# Reshaping a nanobody against an MmcQ-like protein

The starting design is a nanobody that sits across a mostly helical face of its target, an MmcQ-like protein from Pedobacter.

Target sequence: MITAAWIESVCLDFEGVTEHPHFDKKAFKFKNRIFATLDFERGKLSIKLSEIDQSVFCDFQPEKIYRANGAWGKQGWTIFAFNTLKSAMLIDALTLGYVMISQNKNKLS

Starting nanobody: QVQLQESGGGLVQPGGSLRLSCAASGTISRDSILGWYRQAPGKERELVASIGGKGTKYYAESVEGRFTISRDNVKNTLYLQMNSLKPEDTAMYYCRDFWTKSWGQGTQVTVSS

Structure prediction before any mutation:
């Protein structure tokens, strides 16, 4: 079973990522930019994805993966009801979110 | 471009052990998550274990306690130590680099009952 603690450890395993309080959630930042937030109480993980990646995940399981409301969704914020999703899917999504925010002009160091 | 090559598969009796290796012939980010998947005939490919750049691990419930994933970032090599093997572990095993979305070609593990 996927736990919030495991998701937290995956996020913190990425280089340069730190955790921060964010209202009633936890935010994960790279260079002071949030790429994911974790809602422990509701079992929701929000990840900022490219428009293409967001569409792919949302189409795969629309009842468990959906766009955030309003402008946030249009900016790529995608909500995952992680308790019922497989770990491989969450690793894929988190990796894509991290790669997007950490890459600058195709750098990987 | 990353090319992944699995090795170490084979035929083994129930209760036996195998050690799988996955060598990379390109640059793998030290921060990438690496994983082992398996696919039995007629089933979907499933994640068996993963390991992050700082060592955060995941194991499928069916293999936890029997399989150990590890990585050597200097050699760009991923390992899976498989102990107490069962017939239901019979599958083609693949390594994956989650950052590049790369797959290996697979190595067959067969546990004869």
């Amino acid at each position: 079973m996927i736990t919030a603690a495991w998701i937290e450890s995956v996020c913190l395993d990425f280089e340069g990522v730190t955790e921060h309080p964010h209202f009633d959630k936890k935010a994960f930042k790279f260079k002071n930019r949030i790429f994911a937030t974790l809602d422990f109480e509701r079992g929701k993980l929000s990840i900022k994805l490219s428009e293409i990646d967001q569409s792919v995940f949302c189409d795969f399981q629309p009842e468990k993966i959906y766009r955030a409301n309003g402008a946030w969704g249009k900016q790529g914020w995608t909500i995952f009801a992680f308790n019922t999703l497989k770990s491989a899917m969450l690793i894929d999504a988190l990796t894509l979110g991290y790669v997007m925010i950490s890459q600058n002009k195709n750098k990987l160091s | 471009q990353v090319q992944l090559q699995e090795s170490g598969g084979g035929l083994v009796q129930p209760g036996g052990s195998l050690r799988l290796s996955c060598a990379a012939s390109g640059t793998i980010s030290r921060d990438s998550i690496l994983g082992w998947y398996r696919q039995a005939p007629g089933k979907e490919r499933e994640l068996v274990a993963s390991i992050g750049g700082k060592g955060t691990k995941y194991y499928a419930e069916s293999v936890e306690g029997r399989f150990t994933i590890s990585r050597d970032n200097v050699k760009n090599t991923l390992y899976l130590q498989m102990n107490s093997l069962k017939p239901e572990d019979t599958a083609m095993y693949y390594c994956r680099d989650f950052w590049t979305k790369s797959w290996g070609q697979g190595t067959q593990v067969t546990v004869s009952s």

Residues are numbered sequentially along each chain, not by an antibody scheme. Of the nanobody's three binding loops, CDR1 lies against target F14, E15 and I91, CDR2 hydrogen-bonds to target D13, and CDR3 follows the target helix from I91 to V99. Framework residues Y37 and L47 rest on target A88.

All structures and binding changes here are computed, not measured: a model predicts each interface and scores it. Each candidate is made from the best design so far and compared with it.

## Candidate 1

What does D31Y + F98R do across CDR1 and CDR3?

It comes out far behind in the prediction. Binder D31 originally sits near the like charge of target E15, and F98 lies against target I91 and D92. Arginine may be a poor substitute for that ring, but the variant has no reliable pose to confirm this.

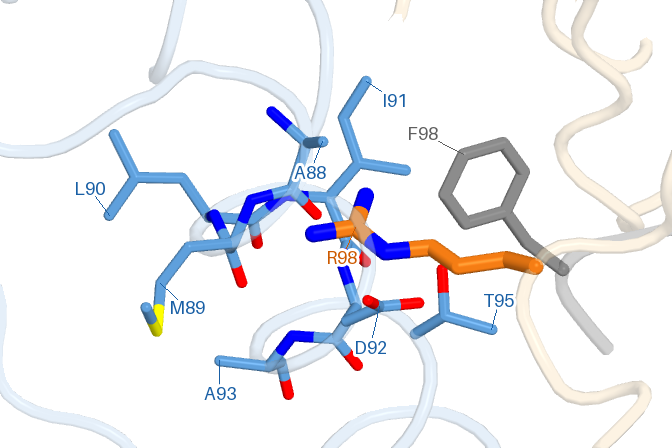
F98R overlaid on the earlier pose near target I91 and D92, with the old side chain gray, the new one orange and target residues blue. These views use one predicted model apiece and draw its polar contacts as dashes; the text goes by what most predictions agree on, which may be fewer bonds.

## Candidate 2

How does G55I fare in CDR2?

Predicted affinity is much lower. The glycine's backbone hydrogen-bonds to target D13, and with isoleucine the nanobody cannot be placed confidently. A branched side chain probably crowds or distorts this turn.

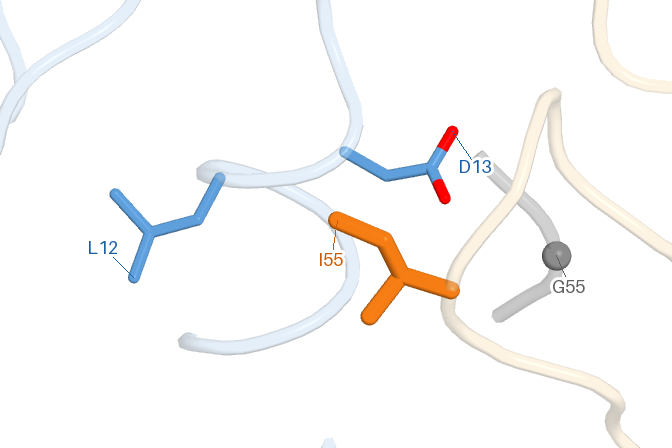
G55I overlaid on the earlier pose, beside target L12 and D13.

## Candidate 3

What follows from G52E + G53P + K101R?

The result is far inferior by the score, with no trustworthy pose. Glutamate brings negative charge near target D13, and proline may disrupt the backbone bond that binder G53 makes to it. The swap in CDR3, where K101 touches target L96, is chemically milder, though its effect cannot be separated.

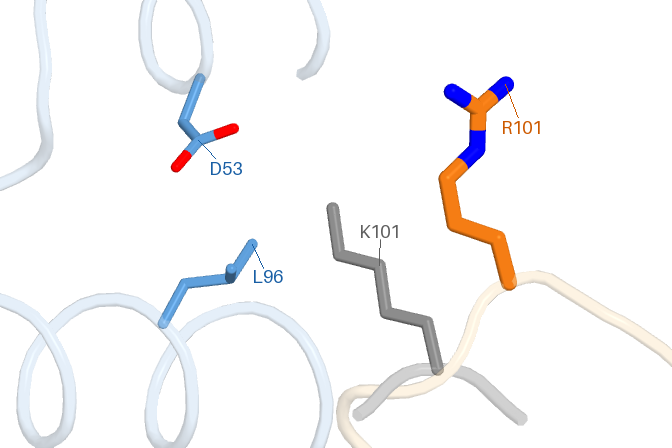
K101R overlaid on the earlier pose, with target D53 and L96.

## Candidate 4

How does CDR2 respond to G55H + T56Q?

Predicted affinity falls sharply, and the pose is uncertain. Both original residues hydrogen-bond to target D13, and T56 also nestles against target S9 and V10. Larger side chains may not fit this close approach.

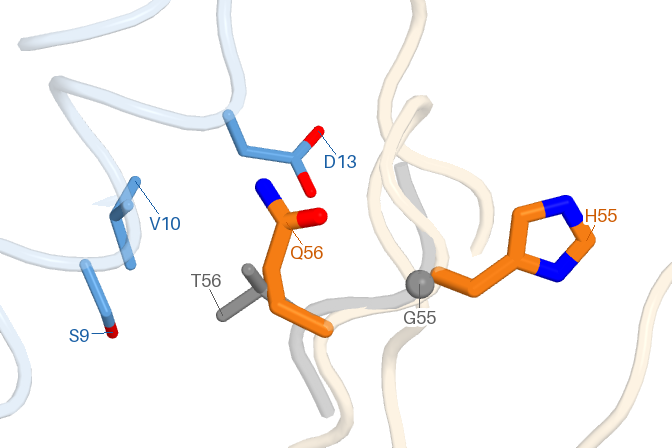
G55H + T56Q overlaid on the earlier pose, near target S9, V10 and D13.

## Candidate 5

What about G55A + F98K?

This pair lands far behind in the prediction, without a dependable pose. Even a methyl group could disturb the turn at target D13, while lysine replaces the ring against target I91 with a flexible, charged chain. Either could be responsible.

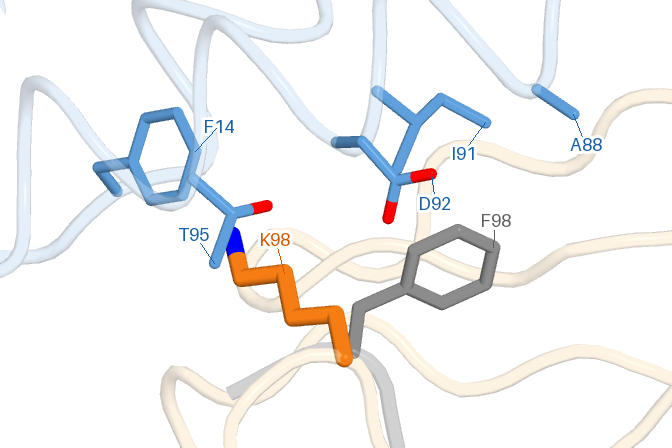
F98K overlaid on the earlier pose, near target I91, D92 and T95.

## Candidate 6

Where does D31P + F98V rank?

By the score it is far inferior, and its placement is doubtful. Proline removes the charge near target E15 but constrains CDR1. Valine stays hydrophobic, yet may be too short to cover target I91 and D92.

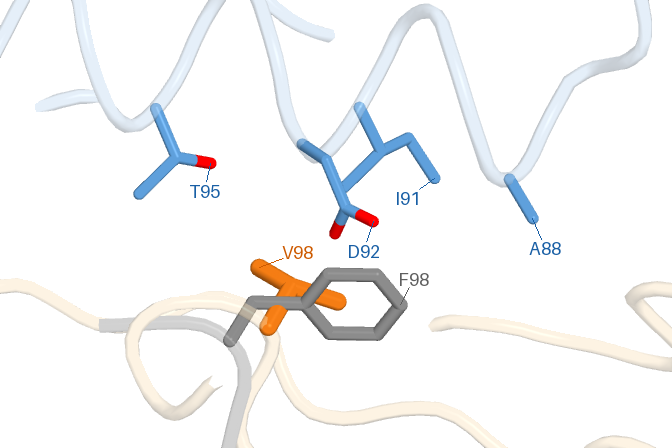
F98V with target A88, I91, D92 and T95.

## Candidate 7

What happens with D31N + K54Y?

Predicted affinity is much lower, and no convincing pose emerges. Asparagine should ease repulsion from target E15. Tyrosine, however, replaces a CDR2 lysine that hydrogen-bonds to the backbone of target L12 and leans on D13, a fit the rigid ring may not reproduce.

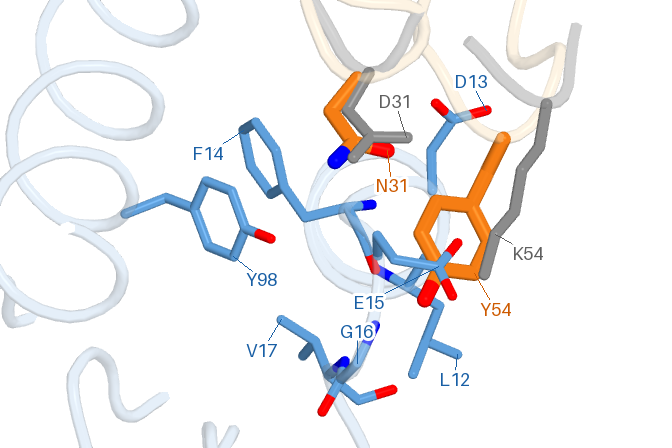
D31N + K54Y overlaid on the earlier pose, near target L12, D13 and E15.

## Candidate 8

How does G52H + G53K + K54Y compare?

It comes out far behind in the prediction, so the starting design remains the best so far. Three bulky residues in a row plausibly deform the loop around target D13, although the modelled complex is too uncertain to show how.

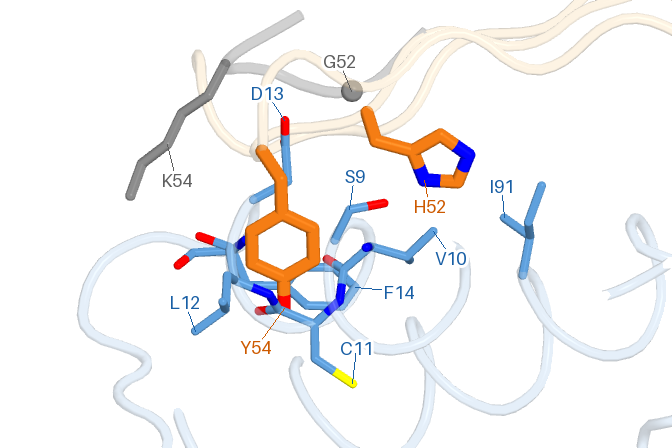
G52H + K54Y overlaid on the earlier pose, near target L12, D13 and F14.

## Candidate 9

What does T56V + K57T do in CDR2?

It comes out ahead in the prediction, and both swaps are carried forward. Valine loses threonine's side-chain hydrogen bond to target D13 but keeps the backbone bond and the packing against target S9, V10 and D13. Binder position 57 only grazes target W6 before and after, while binder W99 gains contact with target Q103. A nonpolar group may suit the surface at target V10, but neither swap is tested alone.

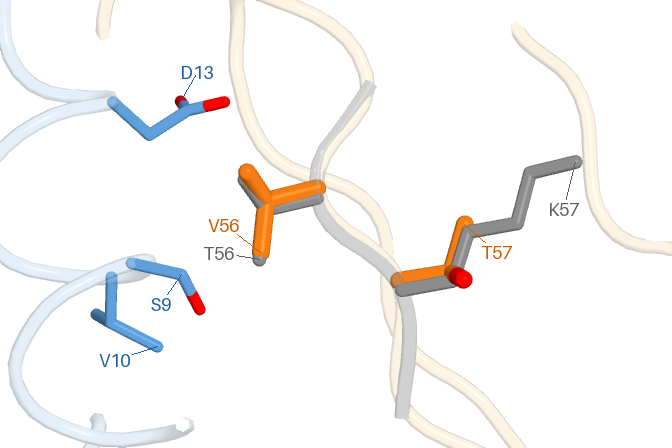
T56V + K57T with target S9, V10 and D13.

## Candidate 10

What comes of I33H + K54P + F98N, one swap in each loop?

Predicted affinity drops steeply, leaving no reliable pose. Binder I33 and F98 both cover target I91, and I33 also meets target F14. Polar replacements probably suit that hydrophobic patch poorly, and proline may upset the backbone bond to target D13.

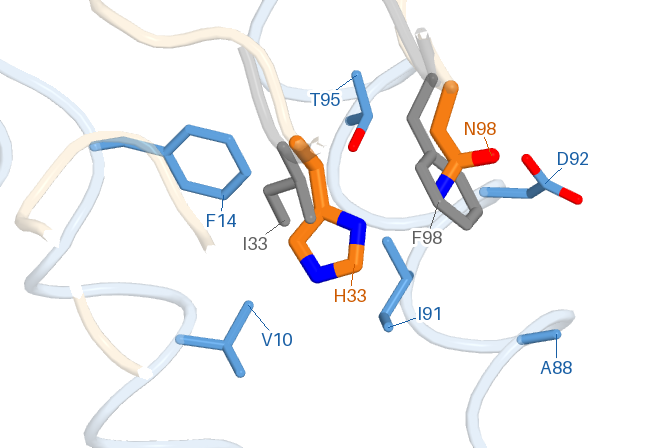
I33H + F98N overlaid on the earlier pose, near target F14, I91 and D92.

## Candidate 11

How does R30K + D31A + W99M fare?

It is superior by the score and becomes the best design so far. Alanine removes the negative charge beside target E15, though it makes little contact itself. In CDR3, methionine keeps tryptophan's contacts with target Y98 and V99, gives up Q103, and adds F14 and T95. Binder position 30 has no lasting contact either way. Reduced repulsion, a more adaptable hydrophobic chain, or both could explain the gain.

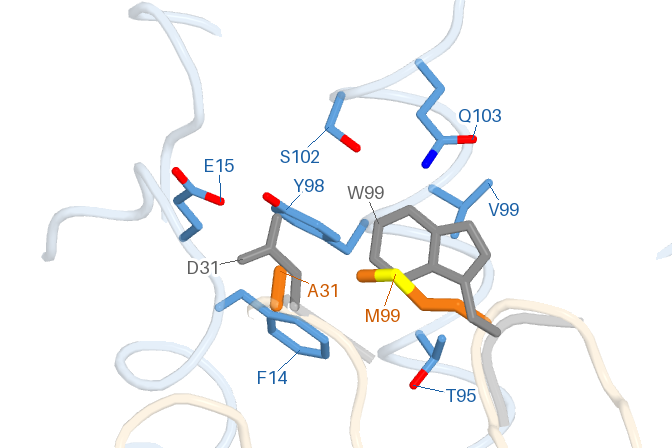
D31A + W99M with target F14, E15, T95, Y98 and V99.

## Candidate 12

What is the effect of A31D + V56T + M99F?

The candidate falls far behind in the prediction. Aspartate restores the like charge near target E15, threonine bonds to target D13 but loses V10, and phenylalanine misses target V99. Binder T57 also loses a backbone hydrogen bond to target W6 that is present in the best design so far. A new salt bridge from binder E44 to target K86 apparently cannot compensate.

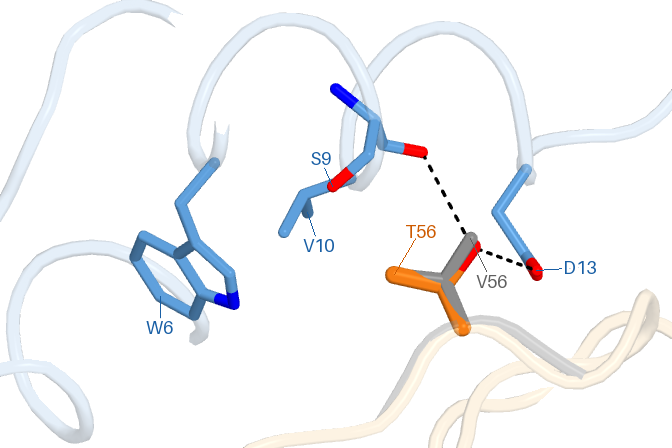
V56T with target W6, S9, V10 and D13.

## Candidate 13

Where does V56T + M99L land?

It is about level in the prediction, and neither swap is kept. Threonine adds hydrogen bonds to target D13 and the backbone of S9. Leucine holds target T95 and V99 but loses F14 and Y98. These changes may offset each other, or each may matter little.

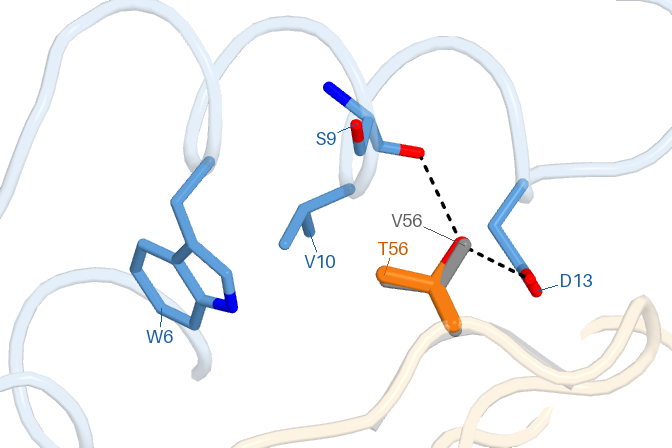
V56T beside target W6, S9, V10 and D13.

## Candidate 14

What does G55D do on its own?

Predicted affinity is far lower. The backbone hydrogen bond to target D13 disappears, and aspartate only brushes that residue. Charge repulsion may contribute, but every candidate replacing this glycine fares badly, including isoleucine alone. The likelier common cause is that the turn needs glycine's small size or backbone freedom.

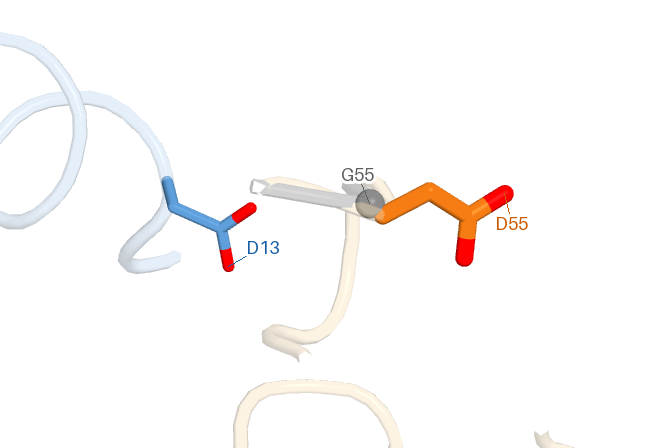
G55D beside target D13.

## Candidate 15

How does S29F + K30R + V56T compare?

It is inferior by the score. Neither CDR1 position makes steady contact before or after. Threonine adds a hydrogen bond to target D13, while binder T57 loses its backbone bond to target W6. That loss may matter, but the contacts give no clear explanation.

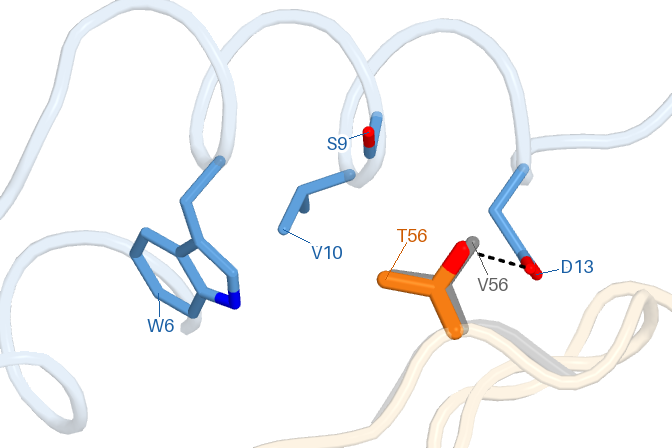
V56T near target W6, S9, V10 and D13.

## Candidate 16

What does A31S do on its own?

Predicted affinity is higher, and the swap is kept. Where alanine only skims the surface, serine hydrogen-bonds to the backbone of target E15 and to target Y98, and also rests against that tyrosine. Binder L47 gains contact with target S87. A small, neutral hydroxyl seems to reach these polar partners without aspartate's repulsion.

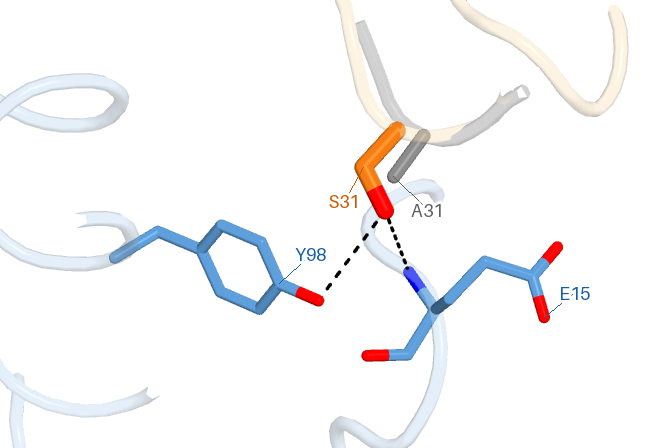
A31S with target E15 and Y98.

## Candidate 17

What happens with V56F + F98D?

It comes out far behind in the prediction. The new CDR2 ring reaches further, adding target W6 and I91, but binder T57 loses its backbone bond to target W6. In CDR3, aspartate hydrogen-bonds to target T95 yet gives up I91 and puts negative charge beside D92. That trade looks costly, though the bulkier CDR2 may share the blame.

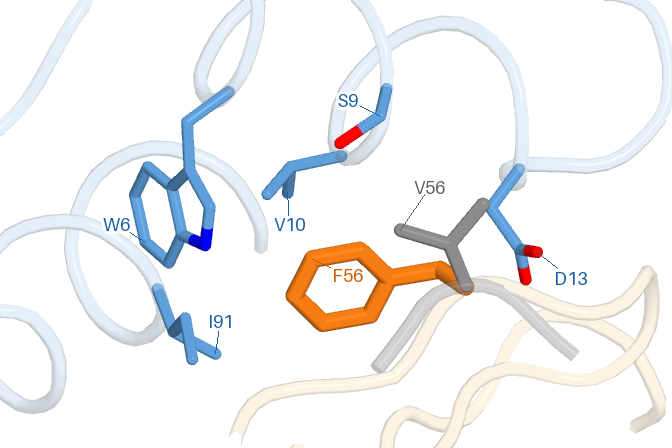
V56F with target W6, S9, V10, D13 and I91.

## Candidate 18

How does S31V + K54R + Y58H turn out?

By the score it is far inferior. Valine cannot make serine's hydrogen bonds, and arginine loses lysine's bond to the backbone of target L12 and its contact with E15. Histidine preserves tyrosine's contacts with target W6 and S87. Binder V56, T57 and M99 lose links to target V10, W6 and V99 respectively, suggesting a wider loosening.

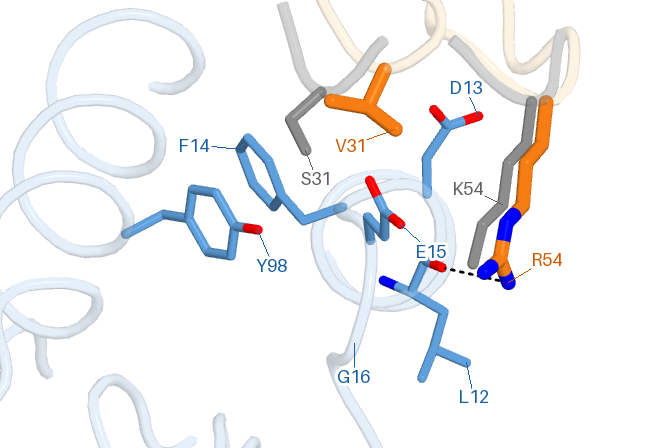
S31V + K54R with target L12, D13, E15 and Y98.

## Candidate 19

What follows from G53K + V56T?

Predicted affinity is lower. Lysine keeps the backbone bond to target D13, and threonine adds hydrogen bonds to target S9 and D13. Binder S31 gains target F14, while binder L47 loses target S87. These contacts do not readily explain the decline; strain from replacing glycine is one possibility.

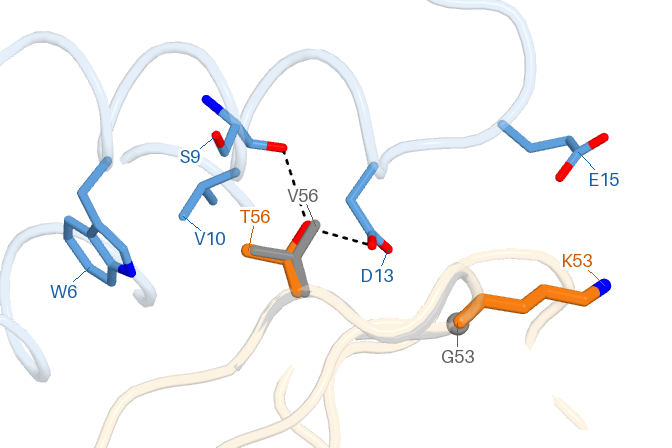
G53K + V56T with target S9, V10, D13 and E15.

## What does this target want from a binder?

The best design overall is candidate 16, which differs from the start by R30K + D31S + T56V + K57T + W99M. It comes out far ahead of the start in the prediction, with a confidently modelled interface.

Final nanobody: QVQLQESGGGLVQPGGSLRLSCAASGTISKSSILGWYRQAPGKERELVASIGGKGVTYYAESVEGRFTISRDNVKNTLYLQMNSLKPEDTAMYYCRDFMTKSWGQGTQVTVSS

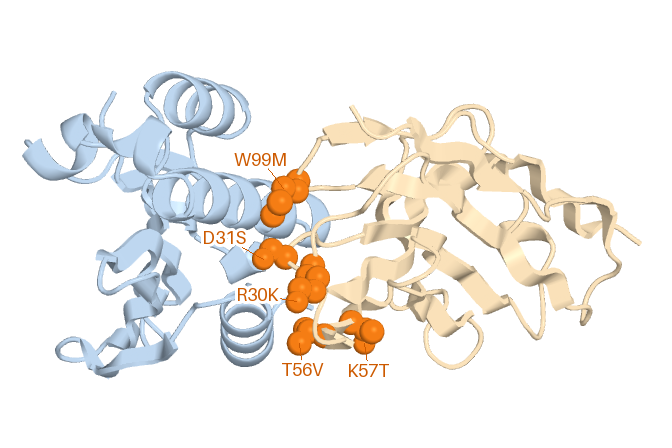
The whole final complex, with the target pale blue, the binder pale orange and side chains that differ from the start as orange spheres.

The predictions favor a compact CDR2 whose backbone, from positions 53 to 56, hydrogen-bonds to target D13. Glycine at binder position 55 has the clearest support, while G53 and K54 are replaced only alongside other swaps. Valine fits at binder position 56, and no candidate restoring threonine comes out ahead, despite the extra hydrogen bonding.

They also favor hydrophobic cover for the target's helical face: binder I33 and F98 over target I91, and a flexible methionine at binder position 99 against target T95, Y98 and V99. The evidence here comes from combined swaps. At binder position 31, the preference is for a small, uncharged hydrogen-bonding side chain, with serine ahead of alanine. Binder Y58 against target W6 and S87, the framework contacts with target A88, and the salt bridge from binder R96 to target D92 complete the interface, though none is tested alone.

The predictions argue against replacing binder G55, crowding CDR2, giving up the ring of binder F98, and placing acidic side chains beside target D13, E15 or D92.